# Reading a nanobody interface with a VOC family protein

The target is a VOC family protein from Nannocystis, possibly just one domain of it: MTRKFFVNLPVRDLPKSMAFFLALGFEFDPKFSSDRSACMKVSEGTFVMLLTESFFGGFTKRELCDTRTHEEALFSFTAASRSDVDAIVAKATAHGGVSAGPPEDHGFMYDHGFYDLDGHGWNVVWTDPSAT

The starting binder is a nanobody of 121 residues: EVQLVESGGGLVQPGGSLRLSCAASGRTFSILAMGWFRQAPGKGRELVASIGDLGTFTYYPDSVEGRFTISRDNAKRMVYLQMNSLRAEDTAVYYCAAKDESHPWEDYQYWGQGTQVTVSS

Here is the predicted structure of the unmutated complex.
């Protein structure tokens, strides 16, 4: 059995959010995308469902997190090299995202964060395959 | 339960056009996302057009973009696929399919029986 993992994220403008993540190199599965939702494949069996805020609200009785002032979570994904990490964050800032600060180089790991159009926090990571 | 019935298939020459229709009955049509799939012999089913329940989202793969157009008429409970500039590789059984928008992570749940489209000189 292969378990699938879905993270549901509310977005204010679904078409704009789709364009943002396409520019970062993500792909969407059209079979699971529609007017209120878009299925972004992060890796095999791992997905982010971008949901309109009204649709997301139908799944919970709690209020949506105010990402302007609160860190709801940090989502990490890997990249192929230090330069690829920085290139992805540069694409994010070029398309309306916000850099979370300077990249951090730990020798064995290189990471650089950004906030997307809805203030969800992302961290792009390269890990030196020779460091283990 | 939703029932879907396709019509409009047939034999057409390359470069020709066909319009497929899908009649829906059962649940409220306006909450369903709709899609057209095709399956050539020995191949898997391929999504060739989809339209959201609000009608603002549409999708086409590169193989048919610019040639196929999906549309819906919620009052008549109909979905259409206009196929233009048909090619031999478009030959397949075409299926109308629907999914309930309340389950966005699930695959299409309702399927018609299919209508044959054959593109041959």
């Amino acid at each position: 059995m292969t378990r699938k993992f879905f993270v549901n994220l509310p977005v204010r403008d679904l078409p704009k959010s789709m364009a943002f993540f396409l520019a970062l190199g993500f792909e969407f599965d059209p079979k699971f995308s529609s007017d209120r939702s878009a299925c972004m494949k992060v890796s095999e069996g791992t997905f982010v469902m971008l949901l309109t805020e009204s649709f997301f609200g139908g799944f919970t009785k709690r209020e949506l997190c105010d990402t302007r002032t609160h860190e709801e979570a940090l989502f990490s994904f890997t990249a192929a090299s230090r330069s690829d990490v920085d290139a992805i964050v540069a694409k994010a800032t070029a398309h309306g995202g916000v850099s979370a600060g300077p990249p951090e180089d730990h020798g064995f790991m290189y990471d650089h964060g950004f906030y997307d159009l809805d203030g969800h926090g992302w961290n792009v990571v390269w890990t030196d395959p020779s460091a283990t | 339960e939703v029932q879907l019935v396709e019509s409009g298939g047939g034999l057409v020459q390359p470069g020709g056009s066909l319009r497929l229709s899908c009649a829906a009955s059962g649940r409220t049509f306006s909450i369903l996302a709709m899609g057209w799939f095709r399956q050539a012999p020995g191949k898997g089913r391929e999504l060739v057009a989809s339209i959201g329940d609000l009608g603002t989202f549409t999708y086409y793969p590169d193989s048919v973009e610019g040639r196929f157009t999906i549309s819906r008429d919620n009052a008549k409970r109909m979905v259409y696929l206009q196929m233009n500039s048909l090619r031999a590789e478009d030959t397949a059984v075409y299926y109308c399919a629907a999914k309930d928008e309340s389950h966005p992570w699930e695959d299409y749940q309702y399927w018609g029986q299919g209508t044959q489209v054959t593109v041959s000189s």

The site centers on a target loop running from Pro30 through Lys31, Phe32, Ser33, Ser34 and Asp35 to Arg36. Nearby lie strand residues Phe6, Asn8, Ser37, Met49 and Leu51, and helix residues Phe55 and Phe59. The binder approaches mainly through its CDR2 and CDR3 loops. Numbering is sequential along each chain, with no antibody scheme applied.

Every structure and outcome here is computed by a model, and none is measured. A script picks the changes, and each candidate is built from and compared with the working design, the best one so far.

## Y108D

What happens when the binder's Tyr108, in CDR3, becomes aspartate?

Result: Predicted affinity is lower. Tyr108 rests against the target's Lys31, and although aspartate might seem a natural partner for lysine, the model cannot place this candidate reliably. A broad ring may suit the lysine's long hydrocarbon stem better than a short acid does.

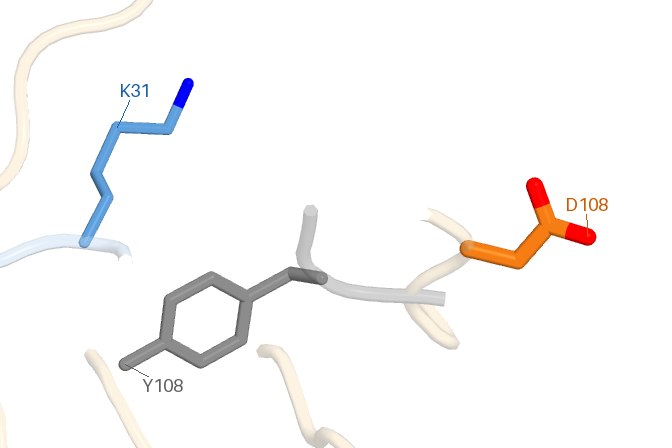
Y108D is laid onto the earlier design's pose near the target's Lys31, with the old side chain gray, the new one orange and target residues blue. Here and below, any dashes link polar atoms that lie close in one sampled model; the description keeps to bonds found in a majority of the models.

## G55Y

How does tyrosine fare in place of the binder's Gly55, in CDR2?

Result: The candidate ranks far worse. Gly55 makes a backbone hydrogen bond to the target's Asp35, while the tyrosine version has no dependable docked structure. Glycine permits backbone angles that other residues resist, so the ring may distort this turn or simply crowd it.

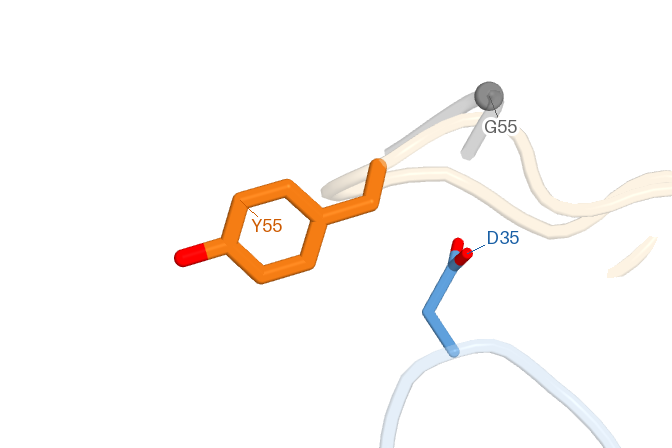
G55Y is overlaid on the earlier pose beside the target's Asp35.

## F57Y and S102R

What follows from tyrosine at binder position 57 in CDR2, together with arginine at 102 in CDR3?

Result: Predicted affinity increases, and this becomes the working design. Like the phenylalanine before it, Tyr57 lies along the target's Ser33, Ser34 and Asp35 and keeps a backbone hydrogen bond to Asp35. Arg102, like the serine, only grazes the target's Phe55 and Phe59. The unchanged contacts do not explain the gain, and neither change can take the credit alone.

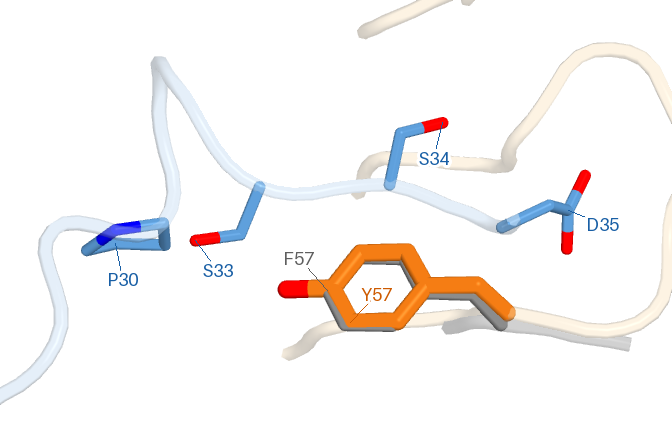
F57Y is shown with the target's Pro30, Ser33, Ser34 and Asp35.

## D53Q and E106W

Suppose the binder's Asp53 in CDR2 becomes glutamine, and Glu106 in CDR3 becomes tryptophan?

Result: The candidate is much less likely to bind, by the model. Asp53 forms a salt bridge with the target's Arg36 and a backbone hydrogen bond to Asp35, whereas Glu106 just brushes the target's Phe32. No trustworthy pose emerges. Neutral glutamine cannot make the salt bridge, a plausible cost, but the bulky tryptophan could also be responsible.

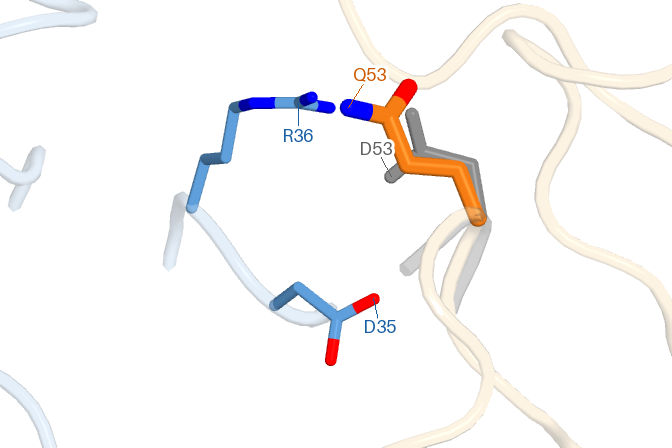
D53Q is superimposed on the earlier pose with the target's Asp35 and Arg36.

## Y59T and D107P

What about threonine for the binder's Tyr59 in CDR2 and proline for Asp107 in CDR3?

Result: This pair comes out far behind in the prediction. In the working design, Tyr59 leans on the target's Pro30, and Asp107 pairs with its Lys31 while touching Phe32. The candidate's placement is uncertain. Losing a ring, losing a charge and constraining CDR3 with proline are all possible causes.

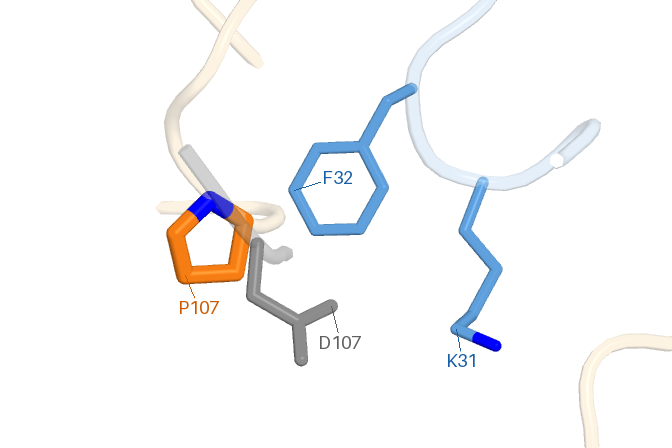
D107P appears beside the target's Lys31 and Phe32.

## D53E and D107E

What if the binder's aspartates at 53 and 107 each lengthen to glutamate?

Result: Predicted affinity is higher, and both changes enter the working design. Glu53 keeps the salt bridge to the target's Arg36 and the backbone bond to Asp35, whose like charge remains close. It also lies against Arg36 and adds a hydrogen bond to Ser34. Glu107 stays on the target's Phe32 but switches its salt bridge from Lys31 to Lys4.

Elsewhere, the binder's Glu101 trades its hydrogen bond with the target's Ser34 for simple contact and is no longer close to the negative Asp35. Binder Pro104 reaches the target's Phe59, while binder Lys99 loses its bond to the Lys31 backbone. Longer reach with the same charge may help, but the gain belongs to the pair.

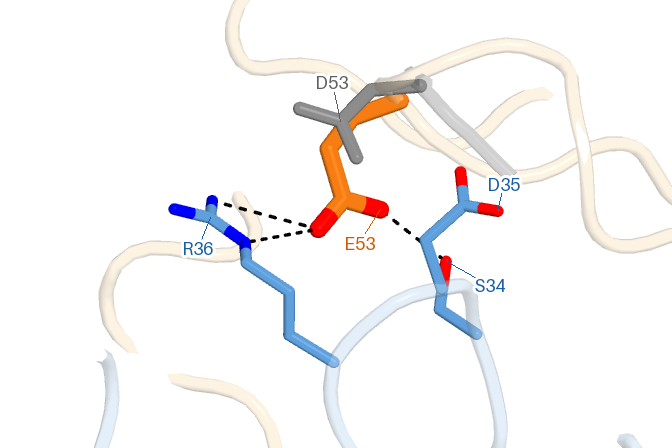
D53E is drawn with the target's Ser34, Asp35 and Arg36.

## E53D and W105Y

How does the binder respond if position 53 returns to aspartate while Trp105, in CDR3, becomes tyrosine?

Result: The candidate ranks about the same, so the working design stands. Asp53 retains the salt bridge to the target's Arg36 but gives up the Ser34 hydrogen bond, which the binder's Glu101 recovers. Binder Glu107 loses its bridge to Lys4. Trp105 contacts the target's Phe6 and Phe59, whereas Tyr105 meets Phe6 and Met49 and hydrogen bonds to Asn8. These exchanges may roughly balance.

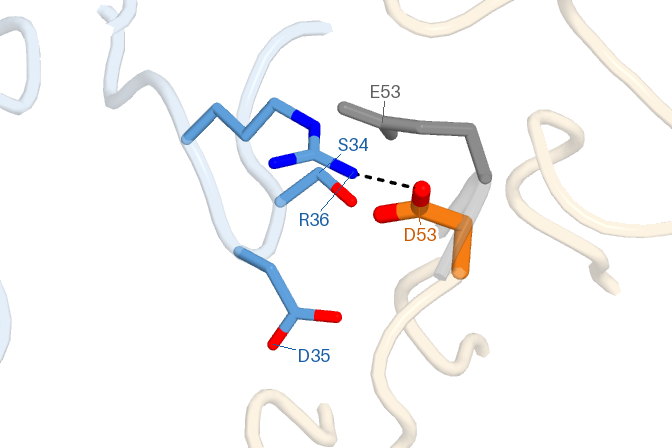
E53D is seen next to the target's Ser34, Asp35 and Arg36.

## L54I and Y108P

Where do isoleucine at binder position 54 in CDR2 and proline at 108 in CDR3 lead?

Result: Predicted affinity decreases sharply. Leu54 sits against the target's Asp35 and Arg36, with a backbone bond to Asp35, and Tyr108 covers its Lys31. The model finds no convincing arrangement for the candidate. Isoleucine branches nearer the backbone and could disturb CDR2, while proline removes the same ring whose replacement is costly in Y108D.

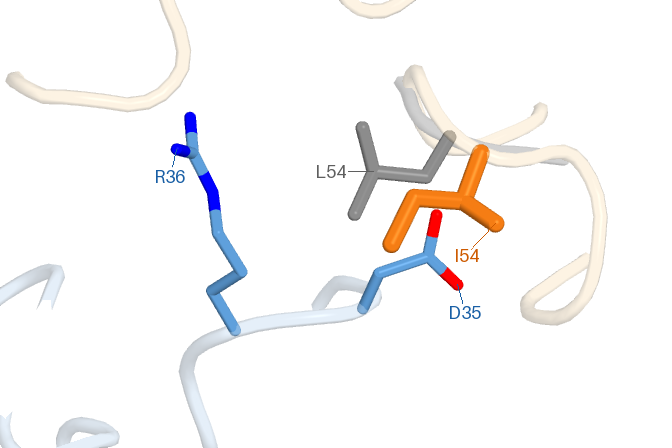
L54I is shown with the target's Asp35 and Arg36.

## T56D and Y57S

What do aspartate for Thr56 and serine for Tyr57 do to the binder's CDR2?

Result: The candidate ranks far worse. Thr56 hydrogen bonds to the target's Asp35 through both backbone and side chain, and Tyr57 spans the stretch from Ser33 to Asp35. With the new pose unresolved, the cause is an inference: Asp56 would put a negative charge beside another, and serine is too small to replace the ring.

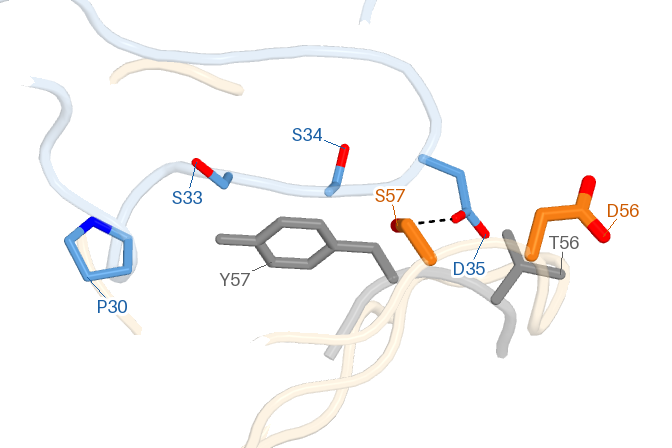
Y57S and T56D appear with the target's Pro30, Ser33, Ser34 and Asp35.

## Y59F and P104G

What is the effect of phenylalanine at binder position 59 with glycine at 104 in CDR3?

Result: Predicted affinity is much lower. The new phenylalanine keeps tyrosine's contact with the target's Pro30. Pro104, however, nestles among the target's Met49, Phe55 and Phe59, and glycine only skims the two rings. The binder's Trp105 also shifts from the target's Phe59 to Met49. Hydrogen bonds regained by binder Lys99 and Glu101 do not rescue the candidate. Losing proline's nonpolar surface and stiffness seems the likelier cause, though it is not tested alone.

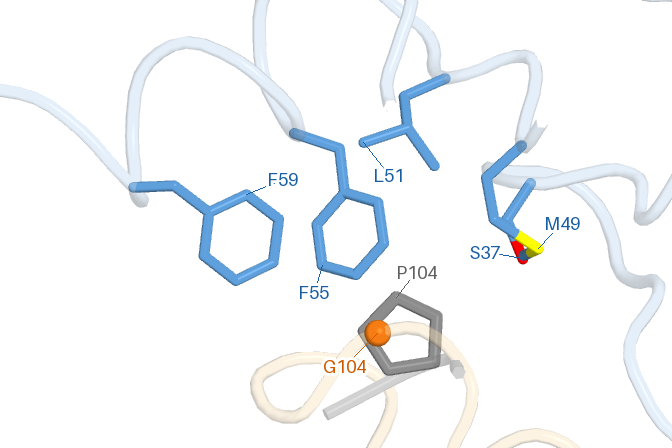
P104G is drawn among the target's Ser37, Met49, Leu51, Phe55 and Phe59.

## Y59I and P104V

And if those same binder positions take isoleucine and valine?

Result: By the model, binding is far less likely. The changes replace the ring on the target's Pro30 and the proline against its Met49, Phe55 and Phe59, and no reliable complex results. Both newcomers are hydrophobic, which suggests that shape or backbone geometry matters at one or both positions.

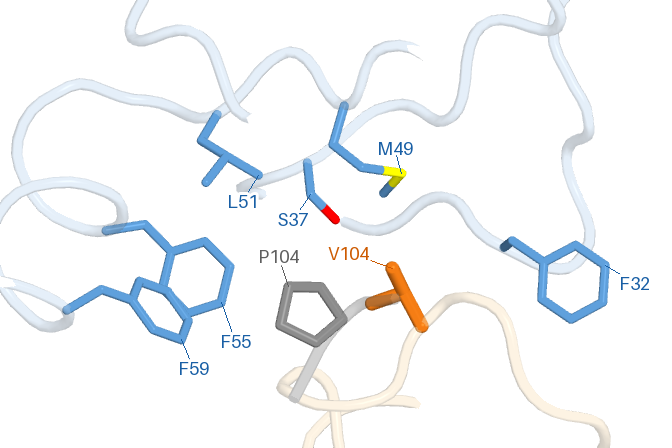
P104V is shown with the target's Phe32, Ser37, Met49, Leu51, Phe55 and Phe59.

## W105Y

What does tyrosine at binder position 105 do by itself?

Result: Predicted affinity is essentially unchanged, and tryptophan stays. Tyrosine again keeps the target's Phe6, exchanges Phe59 for Met49 and bonds to Asn8, while a few contacts elsewhere drop away. Either ring appears to suit this patch. Since adding E53D also leaves the ranking level, glutamate's length at 53 seems unnecessary, at least alongside Tyr105.

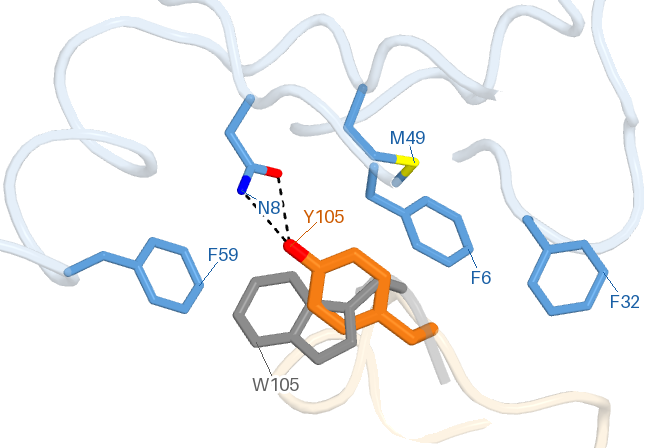
W105Y appears among the target's Phe6, Asn8, Phe32, Met49 and Phe59.

## E101A

What happens when the binder's Glu101, in CDR3, shrinks to alanine?

Result: The candidate comes out ahead in the prediction and becomes the working design. Glu101 touches the target's Ser34, whereas alanine makes only glancing contact with its Phe55. Binder Lys99 regains its hydrogen bond to the Lys31 backbone, and Pro104 touches the target's Ser37 in place of Phe59. Binder Glu107 loses its bridge to Lys4. Removing a long acid from the neighborhood of the target's Asp35 may let CDR3 settle more comfortably.

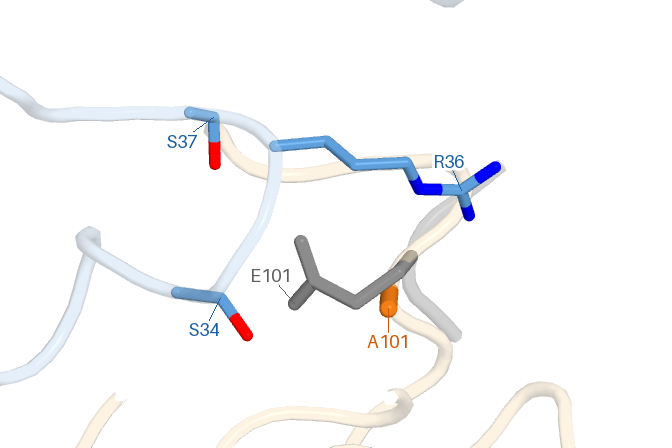
E101A is shown near the target's Ser34, Arg36 and Ser37.

## G52R and G55A

How does the binder's CDR2 fare with arginine at 52 and alanine at 55?

Result: Predicted affinity decreases steeply. Gly52 lies at the fringe of the target's Ser34 and Asp35, and Gly55 bonds to Asp35 through its backbone. The model cannot dock the candidate with any certainty. Arginine could attract Asp35 but may lack room, and even alanine may strain the turn.

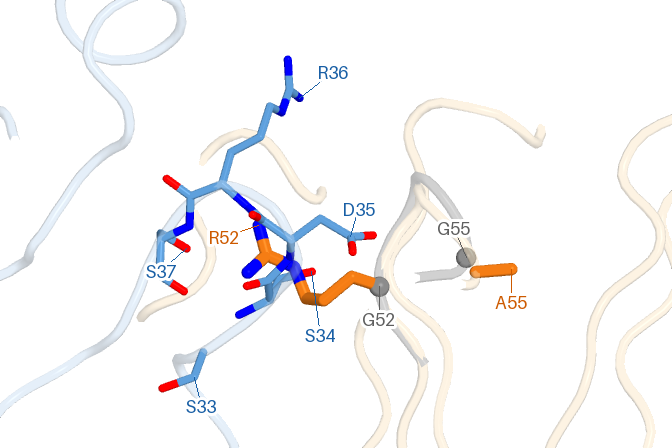
G52R and G55A are laid onto the earlier pose beside the target's Ser33, Ser34, Asp35, Arg36 and Ser37.

## E53Y and A101I

What comes of tyrosine at binder position 53 and isoleucine at 101?

Result: The pair ranks far worse. Glu53 bonds to the target's Ser34 and Asp35 and forms the salt bridge with Arg36, while Ala101 hardly meets the target. No credible pose is available. As with glutamine, tyrosine removes the charge facing Arg36, although added bulk at 101 may contribute too.

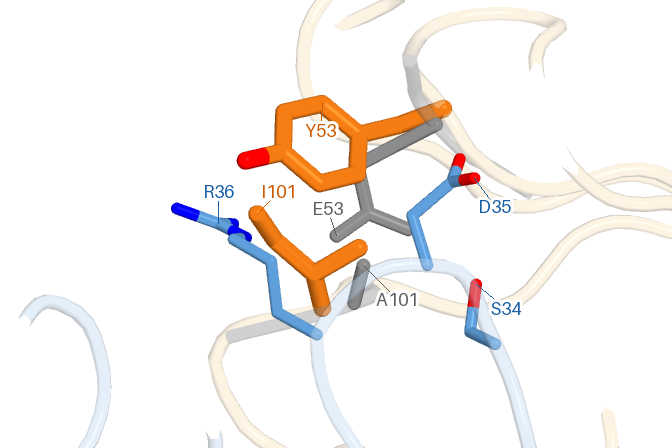
E53Y and A101I are overlaid on the earlier pose with the target's Ser34, Asp35 and Arg36.

## E107D

What if the binder's Glu107 returns to aspartate?

Result: The prediction is about level, and glutamate stays. Both acids touch the target's Phe32, and aspartate also restores the salt bridge with Lys31. An extra salt bridge need not raise predicted affinity, perhaps because water competes for the charges.

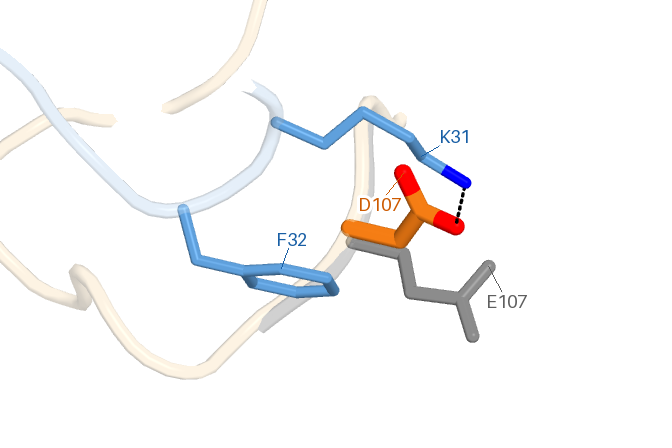
E107D is drawn beside the target's Lys31 and Phe32.

## G55L and P104D

What follows from leucine at binder position 55 and aspartate at 104?

Result: This candidate falls far behind in the prediction. Gly55 bonds to the target's Asp35, and Pro104 fits against its Ser37, Met49 and Phe55. The candidate's position remains undetermined. Leucine may disrupt the glycine turn, and aspartate would bring a charge onto a largely nonpolar surface.

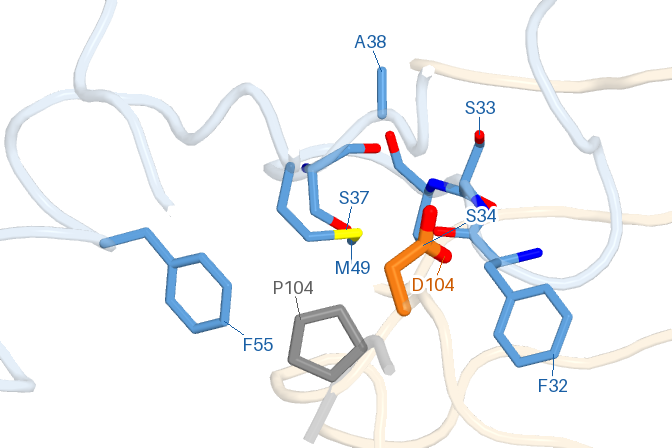
G55L and P104D define this variant, overlaid on the earlier pose in a close-up of P104D with the target's Phe32, Ser33, Ser34, Ser37, Ala38, Met49 and Phe55.

## The resulting design

The best design overall carries D53E, F57Y, E101A, S102R and D107E. It ranks far better than the start, and the model has moderate confidence in its interface.

Its sequence is: EVQLVESGGGLVQPGGSLRLSCAASGRTFSILAMGWFRQAPGKGRELVASIGELGTYTYYPDSVEGRFTISRDNAKRMVYLQMNSLRAEDTAVYYCAAKDARHPWEEYQYWGQGTQVTVSS

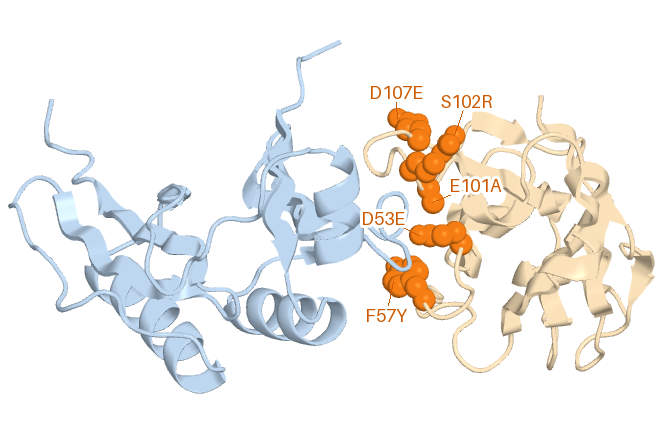
The whole final complex shows the target in pale blue and the binder in pale orange, with side chains that differ from the start as orange spheres.

## What does this target want from a binder?

The predictions favor a CDR2 that cradles the target's Asp35 with backbone hydrogen bonds from binder positions 53 through 57. They favor an acid at 53 facing the target's Arg36, leucine at 54, glycine at 55, threonine's hydroxyl at 56, and aromatic rings at 57 and 59 along the target loop.

In CDR3, they favor proline at 104 and tryptophan or tyrosine at 105 against the target's patch of methionine and phenylalanines. Small, neutral alanine is preferred at 101, either acid serves at 107, and tyrosine at 108 covers the target's Lys31.

The best-isolated lessons are to prefer alanine over glutamate at binder position 101 and to avoid tyrosine at 55 and aspartate at 108. Paired changes also warn, less directly, against neutralizing 53, placing an acid at 56, enlarging either CDR2 glycine, replacing Pro104, adding proline at 107 or 108, or giving up the CDR2 rings. Whether any of these designs really binds remains for experiment to establish.